Side-chain requirements of a nanobody designed against a ferric uptake regulator

The starting design was a 116-residue nanobody (VHH) modelled against a ferric uptake regulator family protein from Bacillota. Its three complementarity-determining regions (CDRs) and part of its framework lay across a largely helical surface of the target, reaching the strands beside it. All structures and changes in binding described here were computed, and none was confirmed by experiment.

Target sequence: MQARRTSKKRSAIYEALCNTTAHPSAEQIYTQLKPEIPDLSLGTVYRNLNVLMQDGLIITVGHVNGEERYDANTSDHSHFVCTKCGRVDDVFLDLSIDKRYPNVEELTGGTVKGHSLSYFGLCKNCCE

Starting design: QVQLQESGGGLVQAGGSLRLSCVASGRPISSLANVWFRQAPGKERKFVAAIDGEDTDYAESVKGRFTISRDNAKNTVHLQMNSLKPEDTAVYYCHSFDESENESYWGKGTQVTVSS

Co-folded model of the target and the binder:
């Protein structure tokens, strides 16, 4: 039996995400870590990001310009995504003012276990 | 400048096999990291397999059933898919990453449908 070990590669990927607010893609994480971990492959990065998400340690921002972006801040917050340059900013809203949104459970018949919110547009530099 | 074209998808019965191909142009495939993703209807794109140099890696759900390989002479990446299951039904995308240029490329996808 192979227990889920504390992978040096998975720990390095997680720490890279914890130490940035750039919301990097898998390829950006790979490029950053490859010099320090020469046997790191891109496939290993993708696999470990999936493990980290399944374990609740990171979240996805979603696809930005065709690439999945990741965030180690799992607190309740939102993102602003520039659809031109791909910049992703954290947005910390007081959600108490959003109490009028529709009842998702009534509309779907399901049970709500969470939500996510992203805003899409042009950052200051791209909207000039 | 790198263009990717997938082929080899189709309809197959559960337990069957398919071989996907991704032909690259513009750069030698040997200079790229190559990844297969798949996307089931209404779902996010998910990692399937990767090859970079001689290193390969697989999603747990396909390990032992799928094999990624390269044919450098034909500038082609292959995904051999054996013991196919209905849950393998998806559009399969070829993806290449050029580390030296920090550039990503995507193919348009090929449909794989596994009937029970």
């Amino acid at each position: 039996m192979q227990a889920r070990r504390t992978s040096k590669k998975r720990s390095a990927i997680y720490e890279a995400l914890c130490n940035t607010t750039a919301h990097p893609s898998a390829e950006q994480i790979y490029t950053q870590l490859k010099p320090e971990i020469p046997d790191l492959s891109l496939g290993t990065v993708y696999r470990n990001l999936n493990v980290l998400m399944q374990d609740g340690l990171i979240i996805t921002v979603g696809h930005v310009n065709g690439e999945e972006r990741y965030d180690a801040n799992t607190s309740d917050h939102s993102h602003f995504v520039c659809t031109k340059c791909g910049r992703v900013d954290d947005v910390f809203l007081d959600l108490s003012i959003d109490k009028r949104y529709p009842n998702v459970e009534e509309l779907t018949g399901g049970t709500v276990k969470g939500h996510s919110l992203s805003y899409f547009g042009l950052c200051k530099n791209c909207c000039e | 400048q790198v263009q990717l074209q997938e082929s080899g998808g189709g309809l197959v019965q559960a337990g069957g096999s398919l071989r996907l191909s991704c032909v690259a142009s513009g750069r030698p495939i040997s200079s790229l990291a190559n990844v297969w993703f798949r996307q089931a209807p209404g779902k996010e794109r998910k990692f399937v397999a990767a090859i970079d140099g001689e290193d390969t890696d697989y999603a747990e759900s396909v390990k032992g059933r799928f094999t990624i390989s390269r044919d450098n002479a034909k500038n082609t990446v292959h995904l051999q898919m054996n013991s196919l299951k209905p849950e393998d039904t998806a559009v399969y995308y070829c993806h290449s990453f050029d580390e030296s240029e920090n550039e990503s490329y995507w193919g348009k996808g090929t449909q794989v449908t596994v009937s029970s």

Residues are numbered sequentially along each chain, without an antibody numbering scheme. Binder Ala33, Val35 and Phe97 gathered around target Leu42, while binder Val35, Phe37 and Phe47 met target Tyr46. Binder Asp52, Phe97 and Glu99 contacted target Tyr30. Further polar contacts joined binder Asp57 to target Thr44 and Arg47, binder His95 and Ser104 to target Glu27, and binder Glu44 and Arg45 to target His63 and Gly66, respectively. Each candidate was made from, and compared with, the best design so far, termed the parent sequence.

The Asp52→Arg mutation was predicted to be a regression from the parent sequence. This CDR2 aspartate had formed a hydrogen bond with target Tyr30, whereas the arginine variant could not be placed reliably on the target. A long, positive side chain may have been unsuitable so near target Lys34.

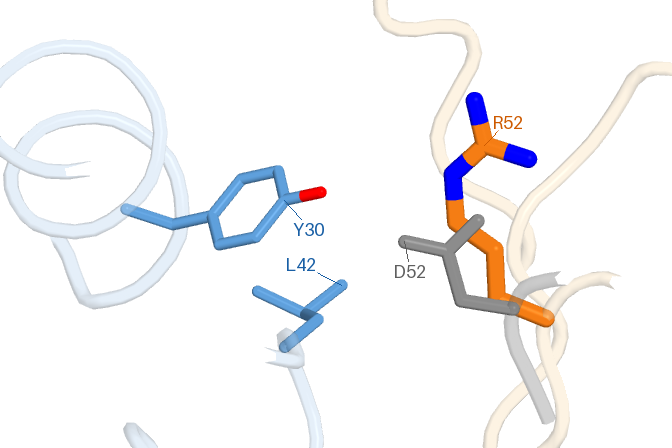
Binder Asp52→Arg beside target Tyr30 and Leu42, with the old side chain in gray, the new one in orange and target residues in blue. Each close-up shows one of several predicted models, with close polar atoms joined by dashes; the text counts only contacts that most of the models share.

For the Phe97→Leu + Asn102→Val candidate, binding was expected to be weaker than that of the parent sequence. In CDR3, Phe97 had rested against target Glu27, Tyr30 and Leu42, while Asn102 only grazed target Thr31. No dependable binding arrangement emerged for the variant. Leucine lacks the broad, flat face of phenylalanine, but either mutation could have been responsible.

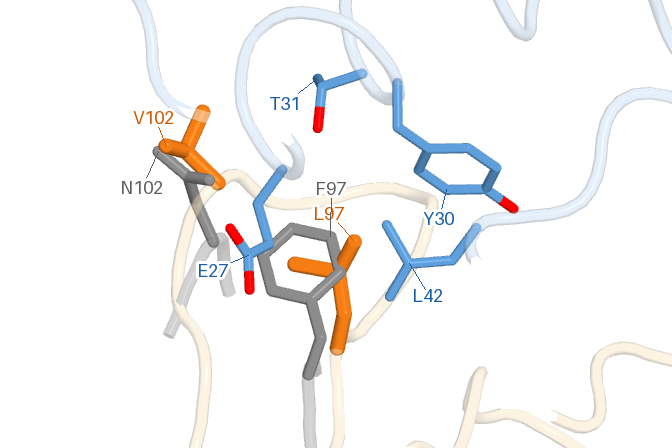
Binder Phe97→Leu + Asn102→Val with target Glu27, Tyr30, Thr31 and Leu42.

Introducing Asp55→Thr was predicted to make the nanobody a stronger binder. The CDR2 aspartate had scarcely reached target Asp39 and Ser41. Threonine packed against Ser41, in a target loop, and binder Asp57 gained packing against target Thr44. The benefit may have come from this closer fit and from removing a negative charge near Asp39. This candidate became the parent sequence.

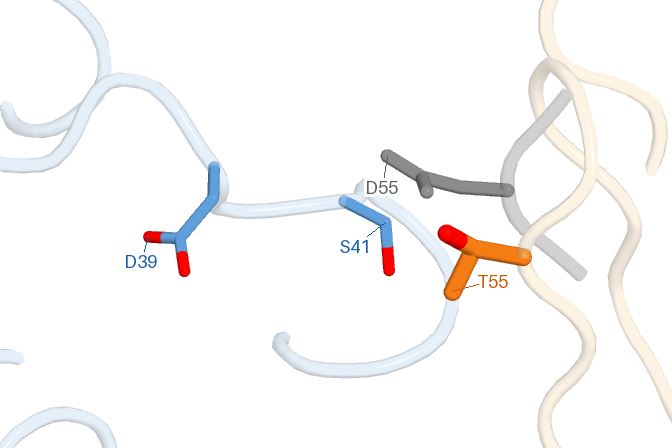
Binder Asp55→Thr with target Asp39 and Ser41.

In the Asp57→Tyr + Phe97→Ile candidate, the modelled hold on the target was far weaker. Binder Asp57, in CDR2, had hydrogen-bonded to target Ser41 and Thr44, packed against Gly43 and Thr44, and formed a salt bridge with Arg47. The variant replaced this small acid with a bulky ring and also removed the aromatic side chain at binder position 97. Its placement was uncertain, and the two effects could not be separated.

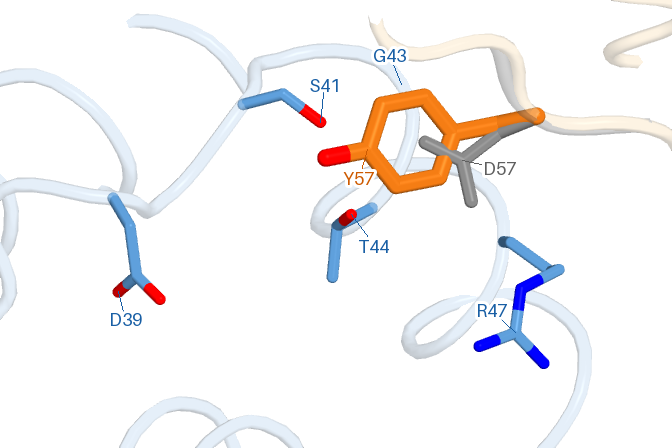
Binder Asp57→Tyr, overlaid on the parent's pose, with target Ser41, Gly43, Thr44 and Arg47.

When Phe97→His was introduced, predicted binding weakened greatly. The phenylalanine had packed against target Glu27, Tyr30 and Leu42, and no convincing complex was obtained with histidine. Because histidine is also flat and aromatic, this single mutation suggested that a ring alone was insufficient, and that the size or hydrophobicity of phenylalanine mattered.

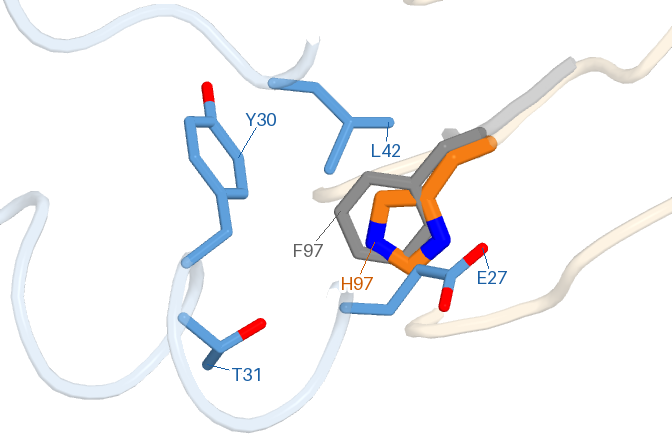
Binder Phe97→His with target Glu27, Tyr30, Thr31 and Leu42.

The Ala50→Tyr + Ser104→Ala candidate was computed to be a large step back from the parent sequence. Ala50 in CDR2 had lightly touched target Gly43, and Ser104 in CDR3 had hydrogen-bonded to target Glu67. The variant had no well-defined position on the target. Tyrosine may have crowded the helix where glycine allowed a close approach, although loss of the serine hydroxyl could also have contributed.

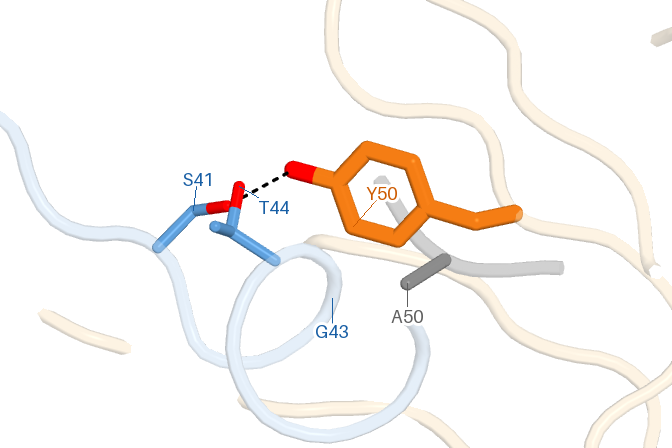
Binder Ala50→Tyr with target Ser41, Gly43 and Thr44.

For Asp52→Tyr + Ser104→Pro, expected binding was much weaker than that of the parent sequence. In this parent, binder Asp52 made only glancing contact with target Tyr30, Ser41 and Leu42, while binder Ser104 bonded to target Glu67. The new contacts could not be established. Tyrosine added bulk and removed a charge, and proline removed a hydroxyl and constrained the CDR3 backbone, so either mutation might have been disruptive.

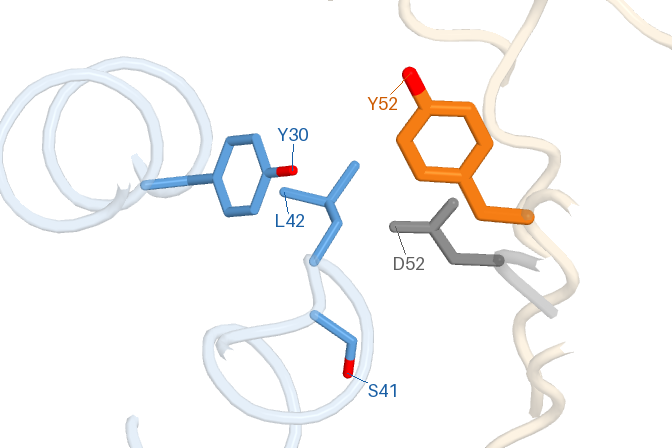
Binder Asp52→Tyr with target Tyr30, Ser41 and Leu42.

Swapping in Asn102→Asp left the nanobody a far weaker binder in the prediction. The asparagine had only brushed target Thr31, yet the variant could not be positioned with confidence. That marginal contact did not explain so large a loss. One possibility was that further negative charge was unfavorable in an already acidic CDR3 facing target Glu27 and Glu67.

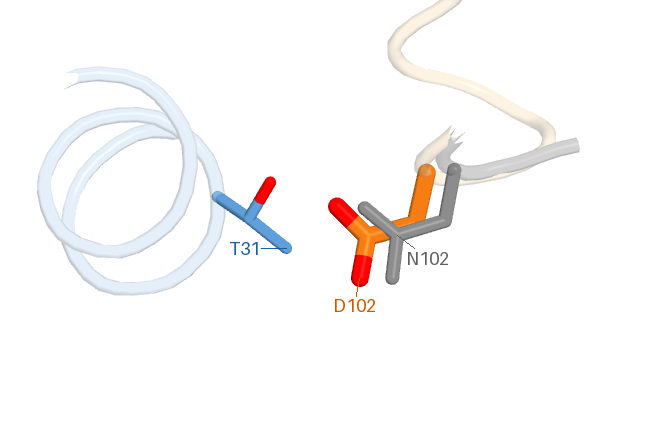
Binder Asn102→Asp, overlaid on the parent's pose, with target Thr31.

In the Asp52→Glu candidate, the binder's predicted hold on the target was stronger. Where aspartate had only skimmed the surface, glutamate hydrogen-bonded to target Tyr30 and the backbone of Leu42, packed against Tyr30 and Ser41, and formed a salt bridge with Lys34. Its extra methylene group apparently carried the same charge to within reach of these partners. Elsewhere, binder Glu44 gained packing against target His63, and binder Val35 lost its packing against target Tyr46. Glu52 was carried forward alongside Thr55.

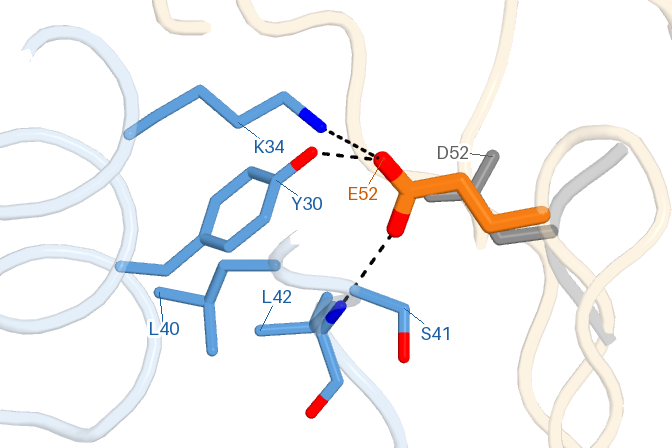
Binder Asp52→Glu with target Tyr30, Lys34, Ser41 and Leu42.

With Ala33→Pro + Glu99→Ala introduced, computed binding improved. In CDR1, proline kept the contact that alanine had made with target Leu42 and also reached Tyr30. In CDR3, alanine retained the glutamate's packing against target Tyr30 but gave up that against Lys34. The proline ring plausibly supplied more nonpolar surface and stiffened its loop, while the long acid at position 99 appeared dispensable. Neither mutation was tested alone, and both entered the parent sequence.

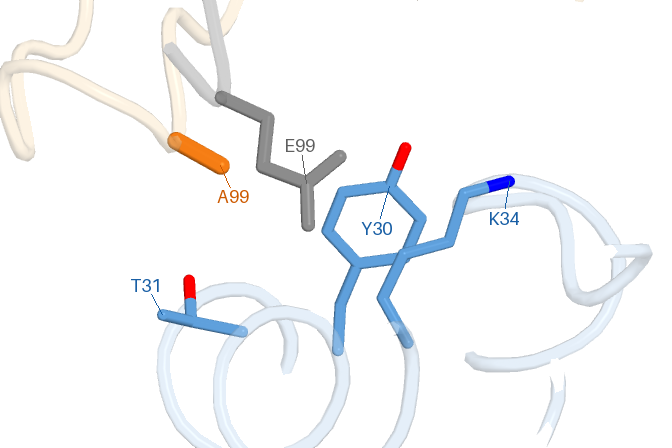
Binder Glu99→Ala with target Tyr30, Thr31 and Lys34.

The Glu52→Leu mutation was predicted to be a severe regression. Leucine could reproduce neither the glutamate's hydrogen bonds to target Tyr30 and the Leu42 backbone nor its salt bridge with Lys34, and the variant yielded no trustworthy model of the complex. Despite the aromatic and aliphatic residues nearby, this site seemed to need a polar partner.

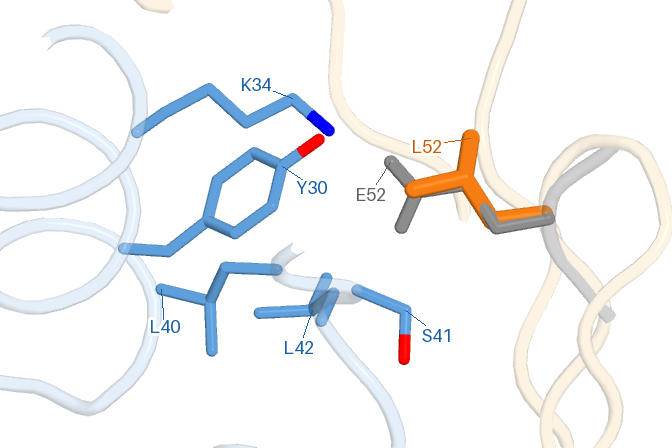
Binder Glu52→Leu, overlaid on the parent's pose, with target Tyr30, Lys34, Ser41 and Leu42.

For the Glu52→Asp candidate, binding was expected to be weaker than that of the parent sequence. Aspartate still hydrogen-bonded to target Tyr30 and the Leu42 backbone and still packed against Ser41, but the salt bridge with Lys34 and the packing against Tyr30 were lost. Since the charge was unchanged, the comparison pointed to side-chain length as the advantage of glutamate, which was retained.

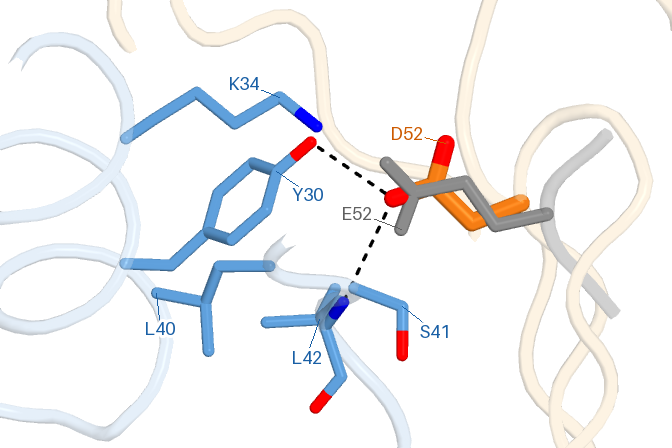
Binder Glu52→Asp with target Tyr30, Lys34, Ser41 and Leu42.

Swapping in His95→Phe was predicted to leave the nanobody about as good a binder as before. This CDR3 position exchanged a hydrogen bond with target Glu27 for packing against the same residue, and binder Val35 shifted its packing from target Leu42 to Tyr46. The gains and losses appeared to balance, and the parent sequence kept His95.

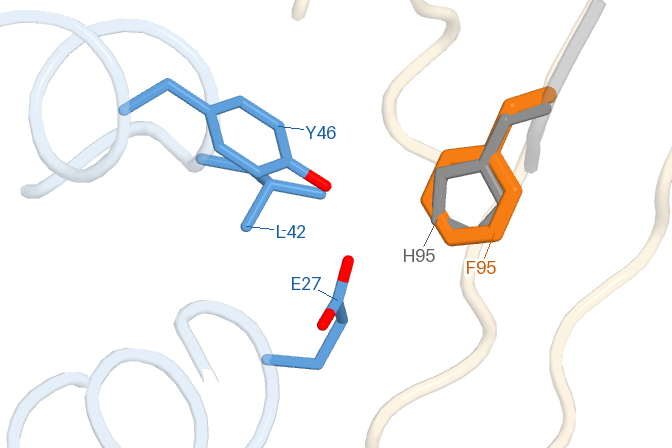
Binder His95→Phe with target Glu27, Leu42 and Tyr46.

In the Ala50→Lys + Phe97→Pro candidate, the computed hold on the target was much weaker. Binder Ala50 had been just in contact with target Gly43, and binder Phe97 had lain against target Glu27 and Tyr30. The variant's binding geometry was unresolved. Lysine may have been too long for the space, and proline both removed the aromatic ring and could have distorted CDR3, but their separate contributions were unknown.

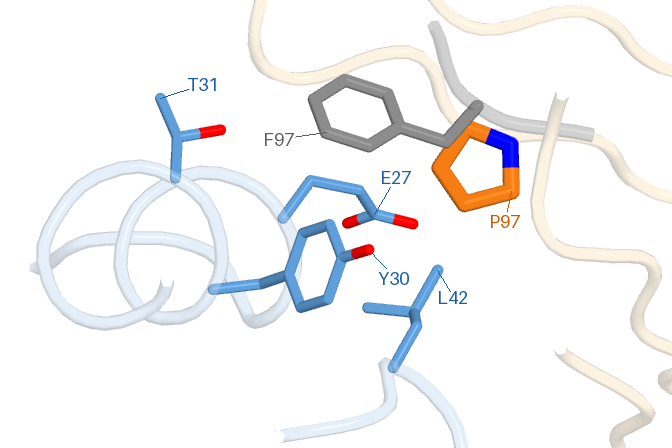
Binder Phe97→Pro, overlaid on the parent's pose, with target Glu27, Tyr30, Thr31 and Leu42.

When Asp57→Pro + Tyr58→Asp was introduced, predicted binding stayed about the same. Proline packed against target Gly43 and Thr44 but lacked the aspartate's hydrogen bonds to Ser41 and Thr44 and its salt bridge with Arg47. Binder position 58, also in CDR2, only grazed target Arg47 before and after. The polar network of Asp57 was therefore replaceable in this pairing, perhaps because proline fitted compactly and Asp58 kept a negative charge near the arginine. Neither mutation was carried forward.

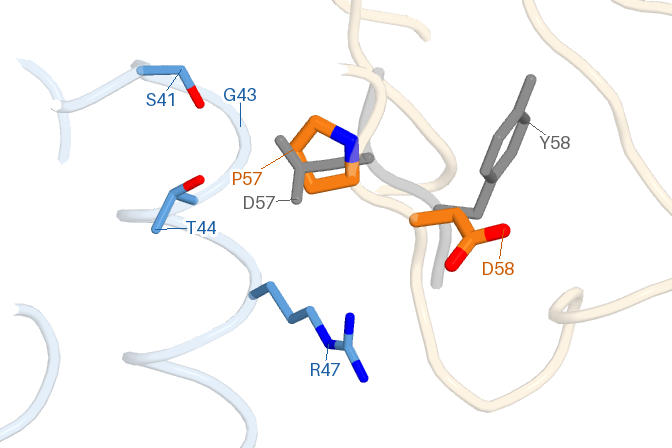
Binder Asp57→Pro + Tyr58→Asp with target Ser41, Gly43, Thr44 and Arg47.

The Phe97→Asp candidate fell far below the parent sequence in predicted binding. The ring that had packed against target Glu27 and Tyr30 gave way to a short carboxylate, and no reliable placement was found. Loss of nonpolar surface was a likely cause, as with histidine, possibly compounded here by repulsion from Glu27.

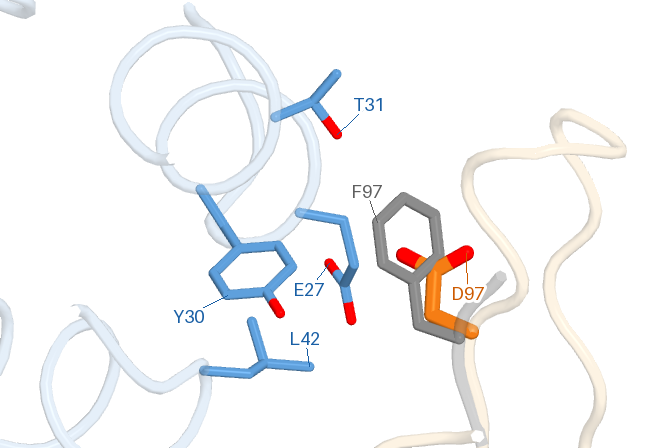
Binder Phe97→Asp, overlaid on the parent's pose, with target Glu27, Tyr30, Thr31 and Leu42.

For Thr55→Asp + Asp57→Trp, binding was expected to be far weaker than that of the parent sequence. Binder Thr55 had packed against target Ser41, and binder Asp57 had engaged target Ser41, Gly43, Thr44 and Arg47. The variant's contacts remained undetermined. It reversed an earlier favorable mutation, and tryptophan may also have been too large to sit against the helix, although that effect was not isolated.

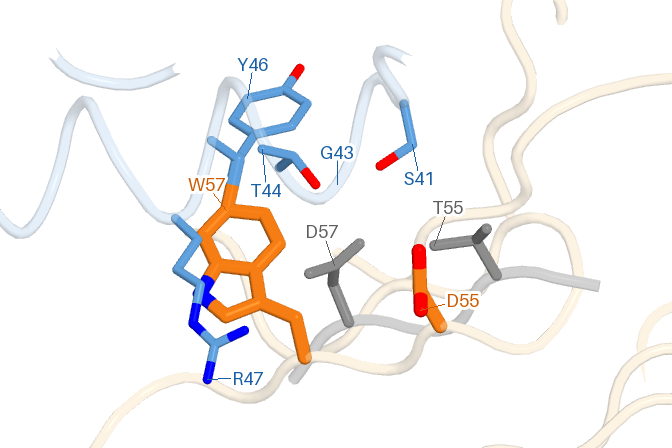
Binder Thr55→Asp + Asp57→Trp with target Ser41, Gly43, Thr44, Tyr46 and Arg47.

The best design overall carried Ala33→Pro + Asp52→Glu + Asp55→Thr + Glu99→Ala. It was predicted to bind far better than the starting design, and its interface was modelled with moderate confidence.

Final design: QVQLQESGGGLVQAGGSLRLSCVASGRPISSLPNVWFRQAPGKERKFVAAIEGETTDYAESVKGRFTISRDNAKNTVHLQMNSLKPEDTAVYYCHSFDASENESYWGKGTQVTVSS

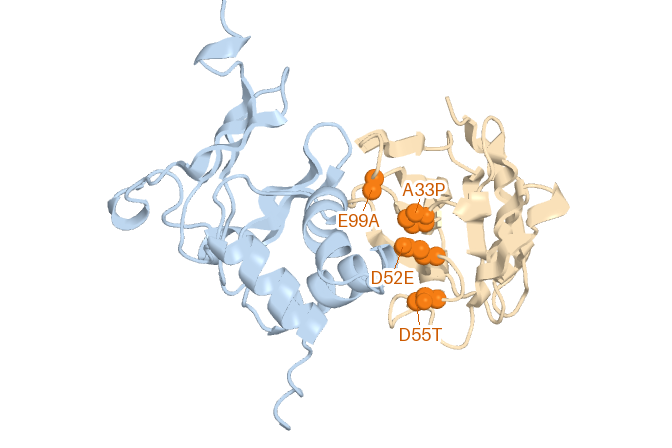
The whole final complex, with the target in pale blue, the binder in pale orange and side chains that differ from the starting design as orange spheres.

Taken together, the predictions favored a binder that covered target Tyr30 and Leu42 with nonpolar side chains and reached the polar groups around them. The clearest preferences were for phenylalanine at binder position 97, against target Glu27 and Tyr30, and for glutamate at position 52, long enough to reach target Lys34 while bonding to Tyr30 and the Leu42 backbone. Neutral threonine was preferred to aspartate at binder position 55, beside target Ser41, and binder Pro33 and Ala99 were favored as a pair. The binder framework added packing from Val35, Phe37 and Phe47 and hydrogen bonds from Glu44 and Arg45, although these positions were never varied.

The predictions tolerated histidine or phenylalanine at binder position 95, and either aspartate at 57 or proline there together with Asp58. They disfavored smaller polar residues at 97, arginine, leucine or the shorter acid at 52, and aspartate at 102. Large side chains at 50 and 57, near target Gly43, and loss of the hydrogen bond from binder Ser104 to target Glu67 also appeared best avoided, though that evidence came only from paired mutations.